Student: The surface this nanobody covers is a patch of strands and neighbouring loops on an inhibitor I9 domain-containing protein from Rhizoctonia solani.

The target is: MARPPQATPTNLAAFIPCLSGTGIPNSYLVKLKASANLDQHLVSVQAQYHNDSPPFVLQYKFNPDLINGYSASMGQSVLKRLQKRSDVEAIYQTCK

The starting nanobody is: EVQLVESGGGLVQAGGSLRLSCVASGIIDGLLFMAWYRQPPGNERDWVATIDVGSTKYADSVKGRFTVSRDNAKNTLYLQMNSLEPEDTATYYCWDFLRHIWGQGTLVTVSS

Modelled complex:
């Protein structure tokens, strides 16, 4: 009994780079899906990625009523992992 | 250098409408993640509305009366304000979340 291979959906959170001005290295705004719990997300991400190089470091947590999201510094490895999380909607590079 | 300049403020009677504009200079990639704030006389700045790529959000006090929109071809953010009330009197500022810059503000005065 063999199943045919299923196509894996390519569901990555969008990454929007800074195209005008100068992008701030390793600095991002992360927007979560409306249903996501910001505090639970941050507890998980801070515990999981603080030892990476460059590490995940929370810079600013927004009020969820305003934006369900935050800004943080992180390396490319952490960025790509965040894009694959089911609770992340989009990630924007911040600009100088 | 990116700069934000608000306009469209003025004196209006209660029940009236105004459309505010926030023109950005030096932007190529558009106005992706923006907000309107307001500062009533003698008070701190309060959030009004947010627009990003996929959504808009509004403070409860303005829902149904205010609409945020943008025209990226003109690098302009708009705030349409309808059914204005005296408590809407404030200096209105636009804010760019990605660049961390404020405009200089435009004064809205709503008289009864």
């Amino acid at each position: 009994m063999a199943r045919p291979p299923q196509a894996t959906p390519t569901n990555l959170a969008a990454f929007i780079p800074c195209l005008s001005g100068t992008g701030i290295p390793n600095s991002y705004l992360v927007k979560l899906k409306a249903s996501a719990n910001l505090d639970q997300h941050l507890v998980s991400v801070q515990a999981q990625y603080h030892n990476d190089s460059p590490p995940f470091v929370l810079q600013y947590k927004f009020n969820p009523d305003l934006i369900n999201g935050y800004s943080a510094s992180m390396g490319q490895s952490v960025l790509k992992r965040l894009q694959k999380r089911s609770d992340v909607e989009a990630i924007y590079q911040t600009c100088k | 250098e990116v700069q934000l300049v608000e306009s469209g403020g003025g004196l209006v009677q209660a029940g009236g409408s105004l459309r505010l504009s926030c023109v950005a200079s030096g932007i190529i990639d558009g106005l992706l993640f923006m907000a309107w704030y307001r500062q009533p006389p003698g008070n701190e700045r309060d959030w009004v509305a947010t627009i990003d790529v996929g959504s808009t959000k509004y403070a409860d006090s303005v829902k149904g009366r205010f609409t945020v929109s943008r025209d990226n071809a003109k690098n302009t953010l708009y705030l349409q304000m309808n059914s204005l009330e005296p408590e809407d009197t404030a200096t209105y500022y636009c804010w760019d979340f990605l660049r961390h810059i404020w405009g200089q503000g435009t004064l809205v005065t709503v008289s009864s």

Tutor: Numbering is sequential along each chain, with no antibody scheme. Structures and outcomes are computed, not measured: each binding change reflects how a structure-predicting model rates the interface. Every variant is compared with its parent, the best design so far.

Student: What about L32K with H100W? Binder L32 in CDR1 grazes target I16 and Y92, while H100 in CDR3 has no steady contact.

Tutor: Predicted binding is much stronger, and both edits are kept. K32 lies against target I16 and hydrogen-bonds to the P17 backbone, while W100 rests on target Y60 and F62. Either new anchor could contribute.

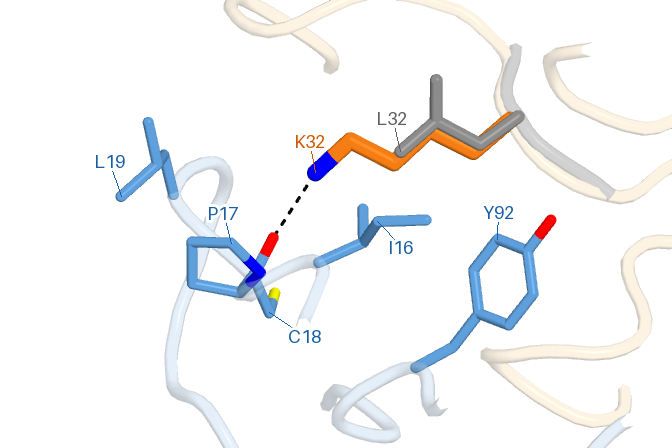
L32K beside target I16, P17 and Y92, with the old side chain gray, the new one orange and target residues blue. In every panel, a dashed line is a polar contact in that particular model; only those that persist from model to model count as bonds in the text.

Student: And S55L? This CDR2 serine hydrogen-bonds to target K31.

Tutor: It is predicted to be highly deleterious. Leucine only brushes K31, and probably suffers for having no hydroxyl to offer the lysine.

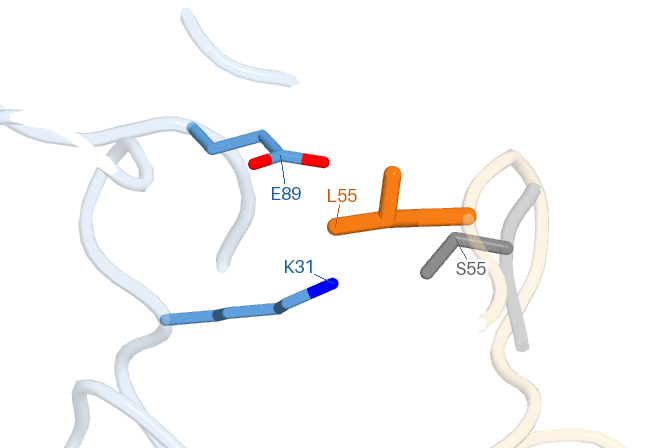
S55L near target K31 and E89.

Student: Next come D29K and F97Y. Binder D29 in CDR1 hydrogen-bonds to target L19 and S20; F97 in CDR3 sits against target F62, L66 and I67.

Tutor: The pair is predicted to diminish binding sharply, leaving no reliable pose. Reversing a charge or pushing a hydroxyl into a greasy patch could each be responsible.

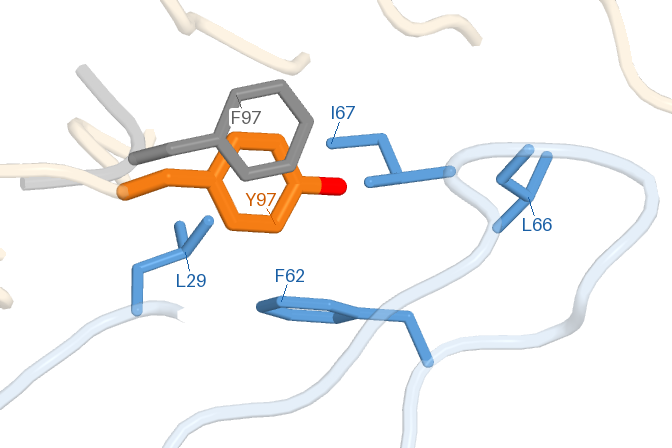
F97Y among target L29, F62, L66 and I67.

Student: What does V53I do? The valine, in CDR2, leans on target Y92.

Tutor: It is predicted to boost binding and joins the parent. Isoleucine keeps Y92 and also reaches target I16, so its extra carbon seems to fill a hydrophobic gap.

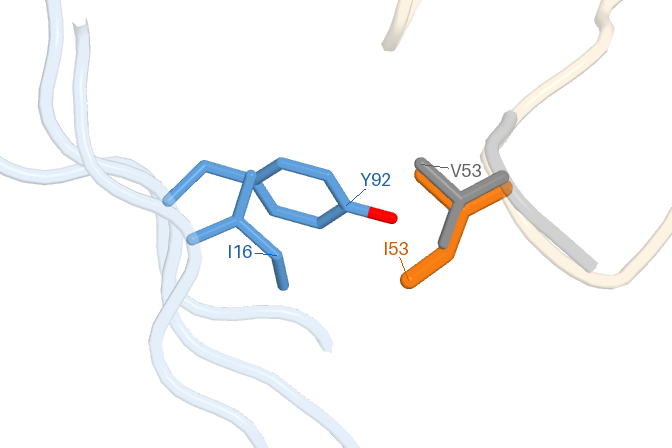
V53I beside target I16 and Y92.

Student: How about I27H with D29L? Binder I27 in CDR1 touches target S20, and D29 bonds to L19 and S20.

Tutor: This variant scores far below the parent. The histidine hardly meets S20, and the leucine touches target L19 without the aspartate's hydrogen bonds. Losing those may matter, though framework W47 also leaves target D65.

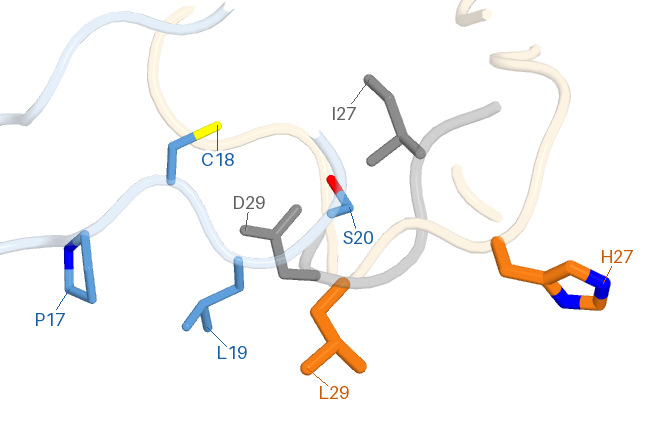
D29L and I27H along target P17 to S20.

Student: And F33W with D52L? Binder F33 in CDR1 contacts target L29, K31, I67 and Y92, while D52 in CDR2 forms a salt bridge with K31.

Tutor: Predicted binding is much weaker, and the complex cannot be placed with confidence. Tryptophan may crowd the site, and leucine cannot pair with a charge.

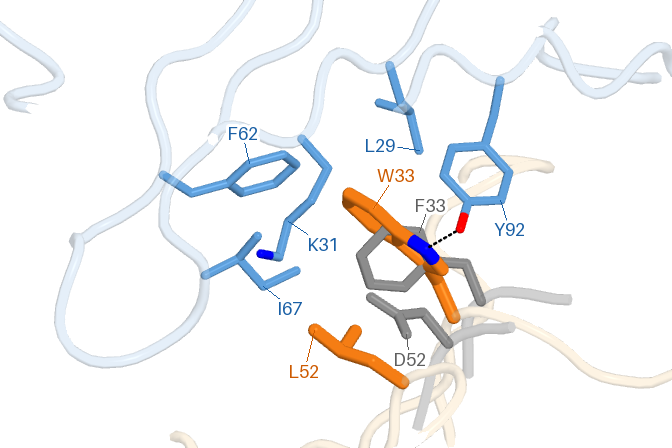
F33W and D52L near target L29, K31, I67 and Y92.

Student: Suppose D29G comes with D52F, replacing the aspartates that hold the target's L19–S20 loop and K31?

Tutor: That is predicted to be very damaging. F52 lies against target K31, I67 and Y92, but the salt bridge is gone. G29 keeps just a backbone bond to S20, and binder K32 loses its contacts. Added packing apparently cannot replace those interactions.

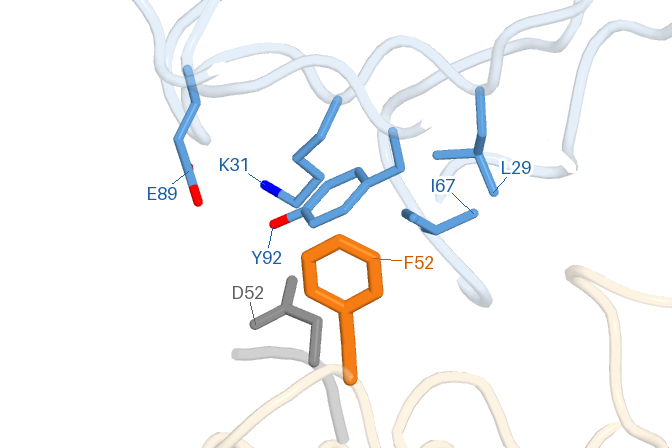
D52F among target K31, I67, E89 and Y92.

Student: What of I27L and T50A? Binder I27 touches target S20, and T50 in CDR2 skims target L66.

Tutor: Together they are predicted to be neutral, so the parent stays. Both new residues make only glancing contact with the same partners, suggesting that neither position bears much load here.

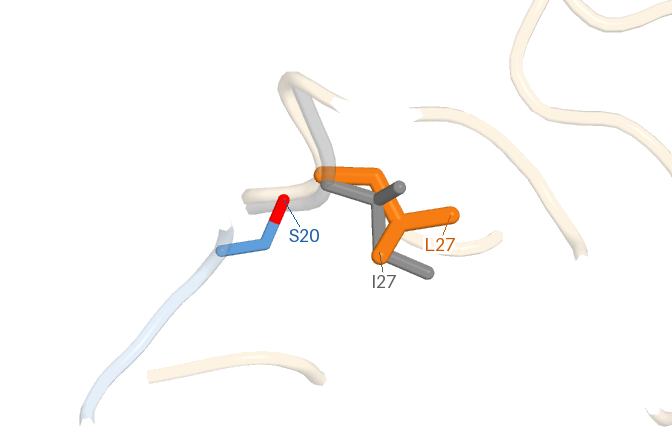
I27L beside target S20.

Student: Now L98Y with R99A, in CDR3. Binder L98 contacts target L29, Y92 and T94 and pairs backbones with C95; R99 touches C95 and bonds to the S20 backbone.

Tutor: The variant scores far below the parent, with no trustworthy pose. Tyrosine may be too bulky for the leucine's place, while alanine lacks the arginine's reach.

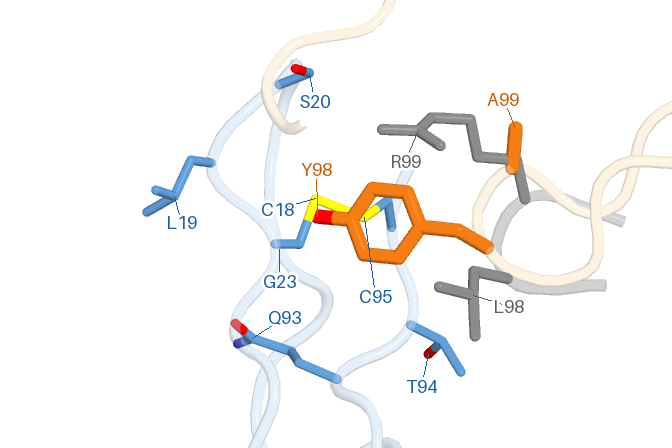
L98Y and R99A laid onto the parent's pose, near target S20, T94 and C95.

Student: And I53F with L98F? Both old residues touch target Y92, with I53 also on I16 and L98 on L29 and T94.

Tutor: These are predicted to be strongly deleterious, and the pose becomes uncertain. Two rigid rings may be more than the space around Y92 accepts.

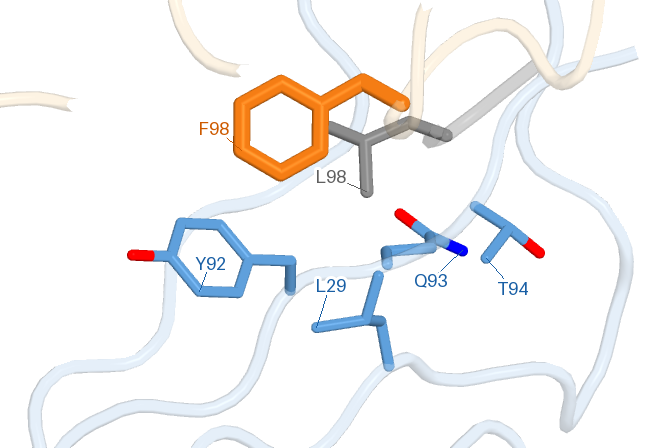
L98F near target L29, Y92 and T94.

Student: What about I27T and I28T? Both CDR1 isoleucines touch target S20, and I28 bonds to it through its backbone.

Tutor: They are predicted to be beneficial and are carried forward. T27 has no steady contact, T28 grazes target L19, and binder D29 gains target C18, while several hydrogen bonds to S20 disappear. The contacts don't explain the gain.

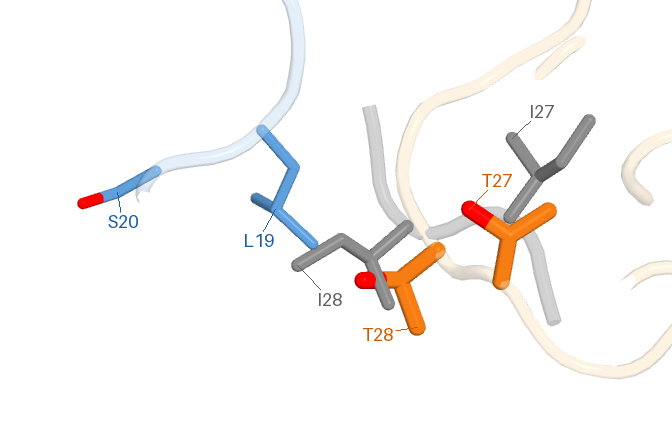
I27T and I28T near target L19 and S20.

Student: How does D52S fare with L98F? Binder D52 pairs with target K31, and L98 nestles against target L29 and Y92.

Tutor: Predicted binding is far weaker, without a dependable pose. The missing charge, the larger ring or both could be the cause.

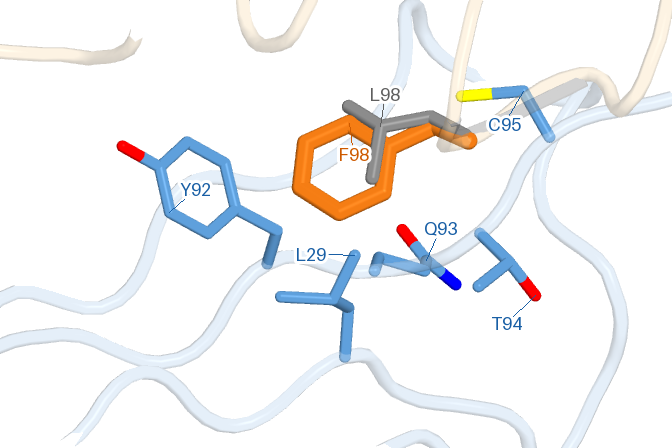
L98F laid onto the parent's pose, near target L29, Y92 and C95.

Student: And K32L alone? The binder's lysine lies on target I16 and bonds to the P17 backbone.

Tutor: It scores below the parent. Leucine just grazes I16 and cannot donate that bond. Lysine probably suits the spot because its carbon chain packs while its amine reaches a carbonyl.

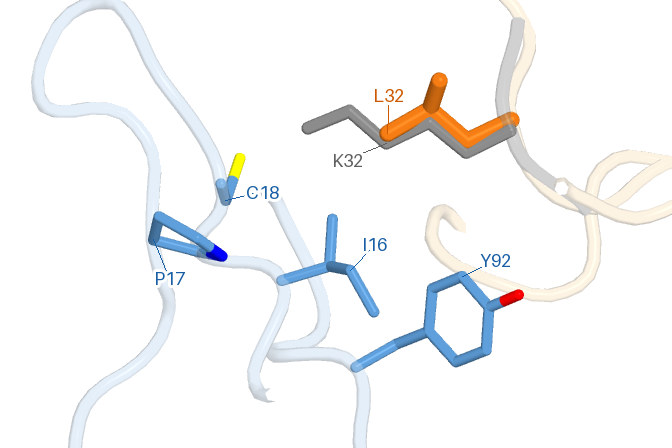
K32L beside target I16, P17 and C18.

Student: What about K32R with F33E? Binder K32 holds target I16 and P17, and F33 covers target L29, I67 and Y92.

Tutor: The pair is predicted to diminish binding greatly, and no clear pose emerges. Burying glutamate among hydrophobic residues is a plausible cause, but arginine's part is unknown.

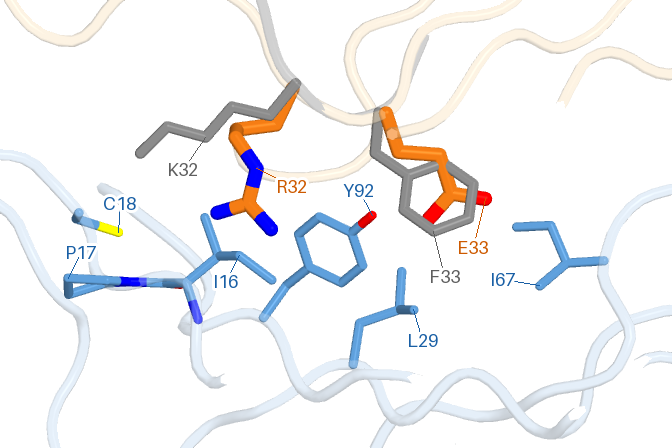
F33E and K32R laid onto the parent's pose, near target I16, L29, I67 and Y92.

Student: And L98F with R99N? Binder L98 touches target L29 and Y92, and both old residues meet C95.

Tutor: This is predicted to be severely damaging, with the placement left in doubt. Ring bulk may interfere, or the shorter asparagine may fall short of C95.

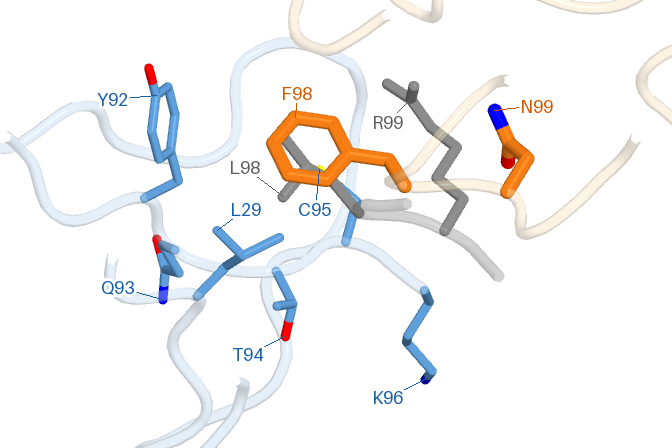
L98F and R99N near target Y92, C95 and K96.

Student: How about F33W with T50S? Binder F33 rests on target L29, I67 and Y92; T50 brushes L66 and I67.

Tutor: It scores well below the parent and yields no convincing pose. Since alanine at 50 is tolerated in an earlier pair, the tryptophan is the likelier culprit.

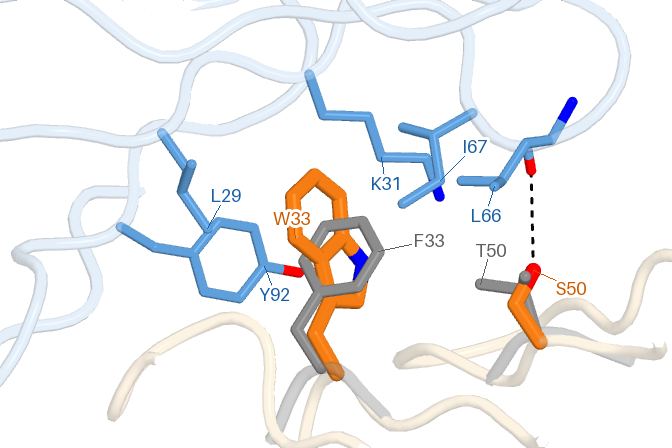
F33W and T50S near target L29, L66, I67 and Y92.

Student: Then G54S and F97L? Binder G54 in CDR2 has no steady contact, and F97 touches target F62 and I67.

Tutor: They are predicted to be advantageous, and both enter the parent. S54 skims target K31 and E89, while L97 fits against target L29, F62 and L66. Binder T50 and W95 now pack against L66, and T50 bonds to its backbone. The smaller leucine may let the surfaces settle closer, though serine could contribute too.

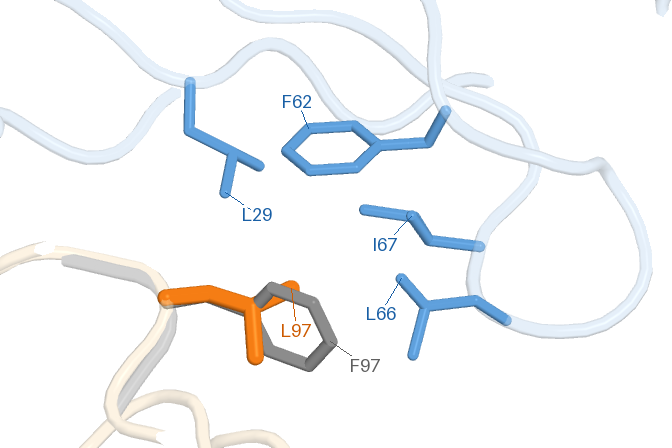
F97L among target L29, F62, L66 and I67.

Student: What happens with K32L and W100H? Binder K32 holds target I16 and P17, and W100 lies on Y60 and F62.

Tutor: Predicted binding is much weaker. L32 makes only light contact, H100 has no steady partner, and binder R99 loses a bond to the target K96 backbone. The drop exceeds that of K32L alone, hinting that tryptophan matters too, although the parents differ.

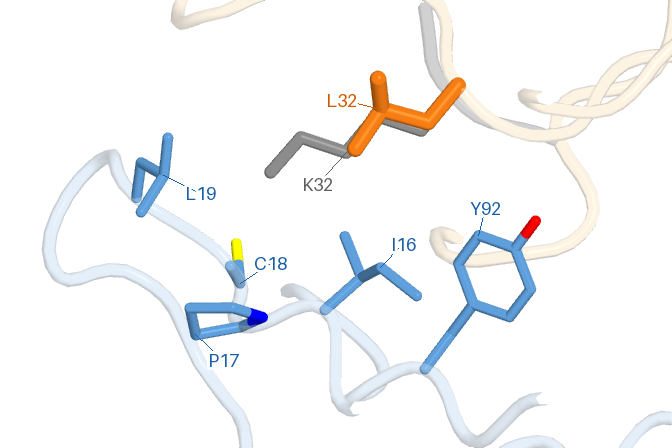
K32L near target I16, P17 and Y92.

Student: And D29N with L98F? Binder D29 touches target C18 and bonds to the L19 backbone; L98 contacts target L29, Y92 and C95.

Tutor: The pair is predicted to be highly deleterious, with no settled pose. Every variant with a ring at 98 fares this way, which suggests a tight site, but each carries another edit.

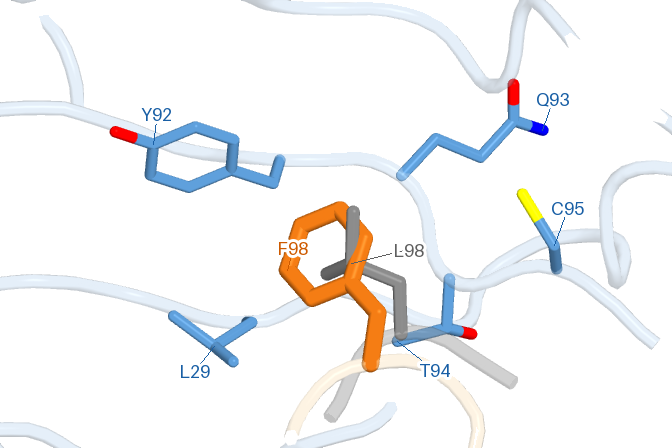
L98F near target L29, Y92 and C95.

Student: Which design comes out best?

Tutor: The one carrying I27T, I28T, L32K, V53I, G54S, F97L and H100W. Its predicted binding is far stronger than the start's, and its modelled interface is confident.

Its sequence is: EVQLVESGGGLVQAGGSLRLSCVASGTTDGLKFMAWYRQPPGNERDWVATIDISSTKYADSVKGRFTVSRDNAKNTLYLQMNSLEPEDTATYYCWDLLRWIWGQGTLVTVSS

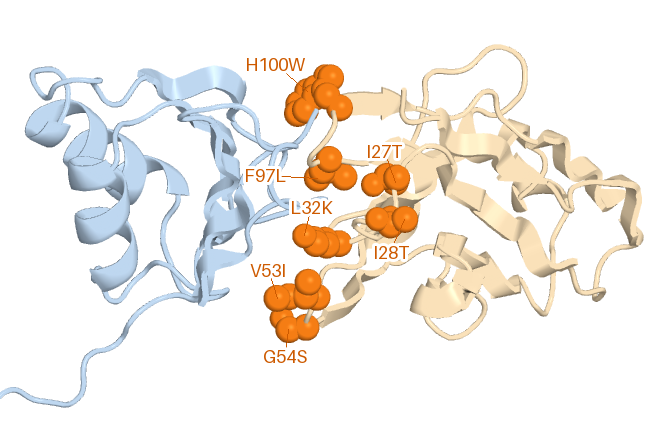
The final complex, with the target pale blue, the binder pale orange and side chains that differ from the start as orange spheres.

Student: So what does this target want from a binder?

Tutor: The predictions favor a closely fitted hydrophobic core: binder F33, I53, L97 and L98 over target I16, L29, F62, L66, I67 and Y92, with W100 on Y60 and F62. Around it they favor polar partners: binder D52 and S55 for target K31, and K32 and D29 for the P17 and L19 backbone. The best design also keeps binder W47 and K57 against the target's P64–L66 loop and R99 against C95 and K96, while small polar residues serve at 27 and 28.

They disfavor leucine at binder 32 or 55. With less certainty, because those edits come in pairs, they also argue against replacing D29 or D52, adding bulk at 33 or 98, and putting charge or a hydroxyl into the core.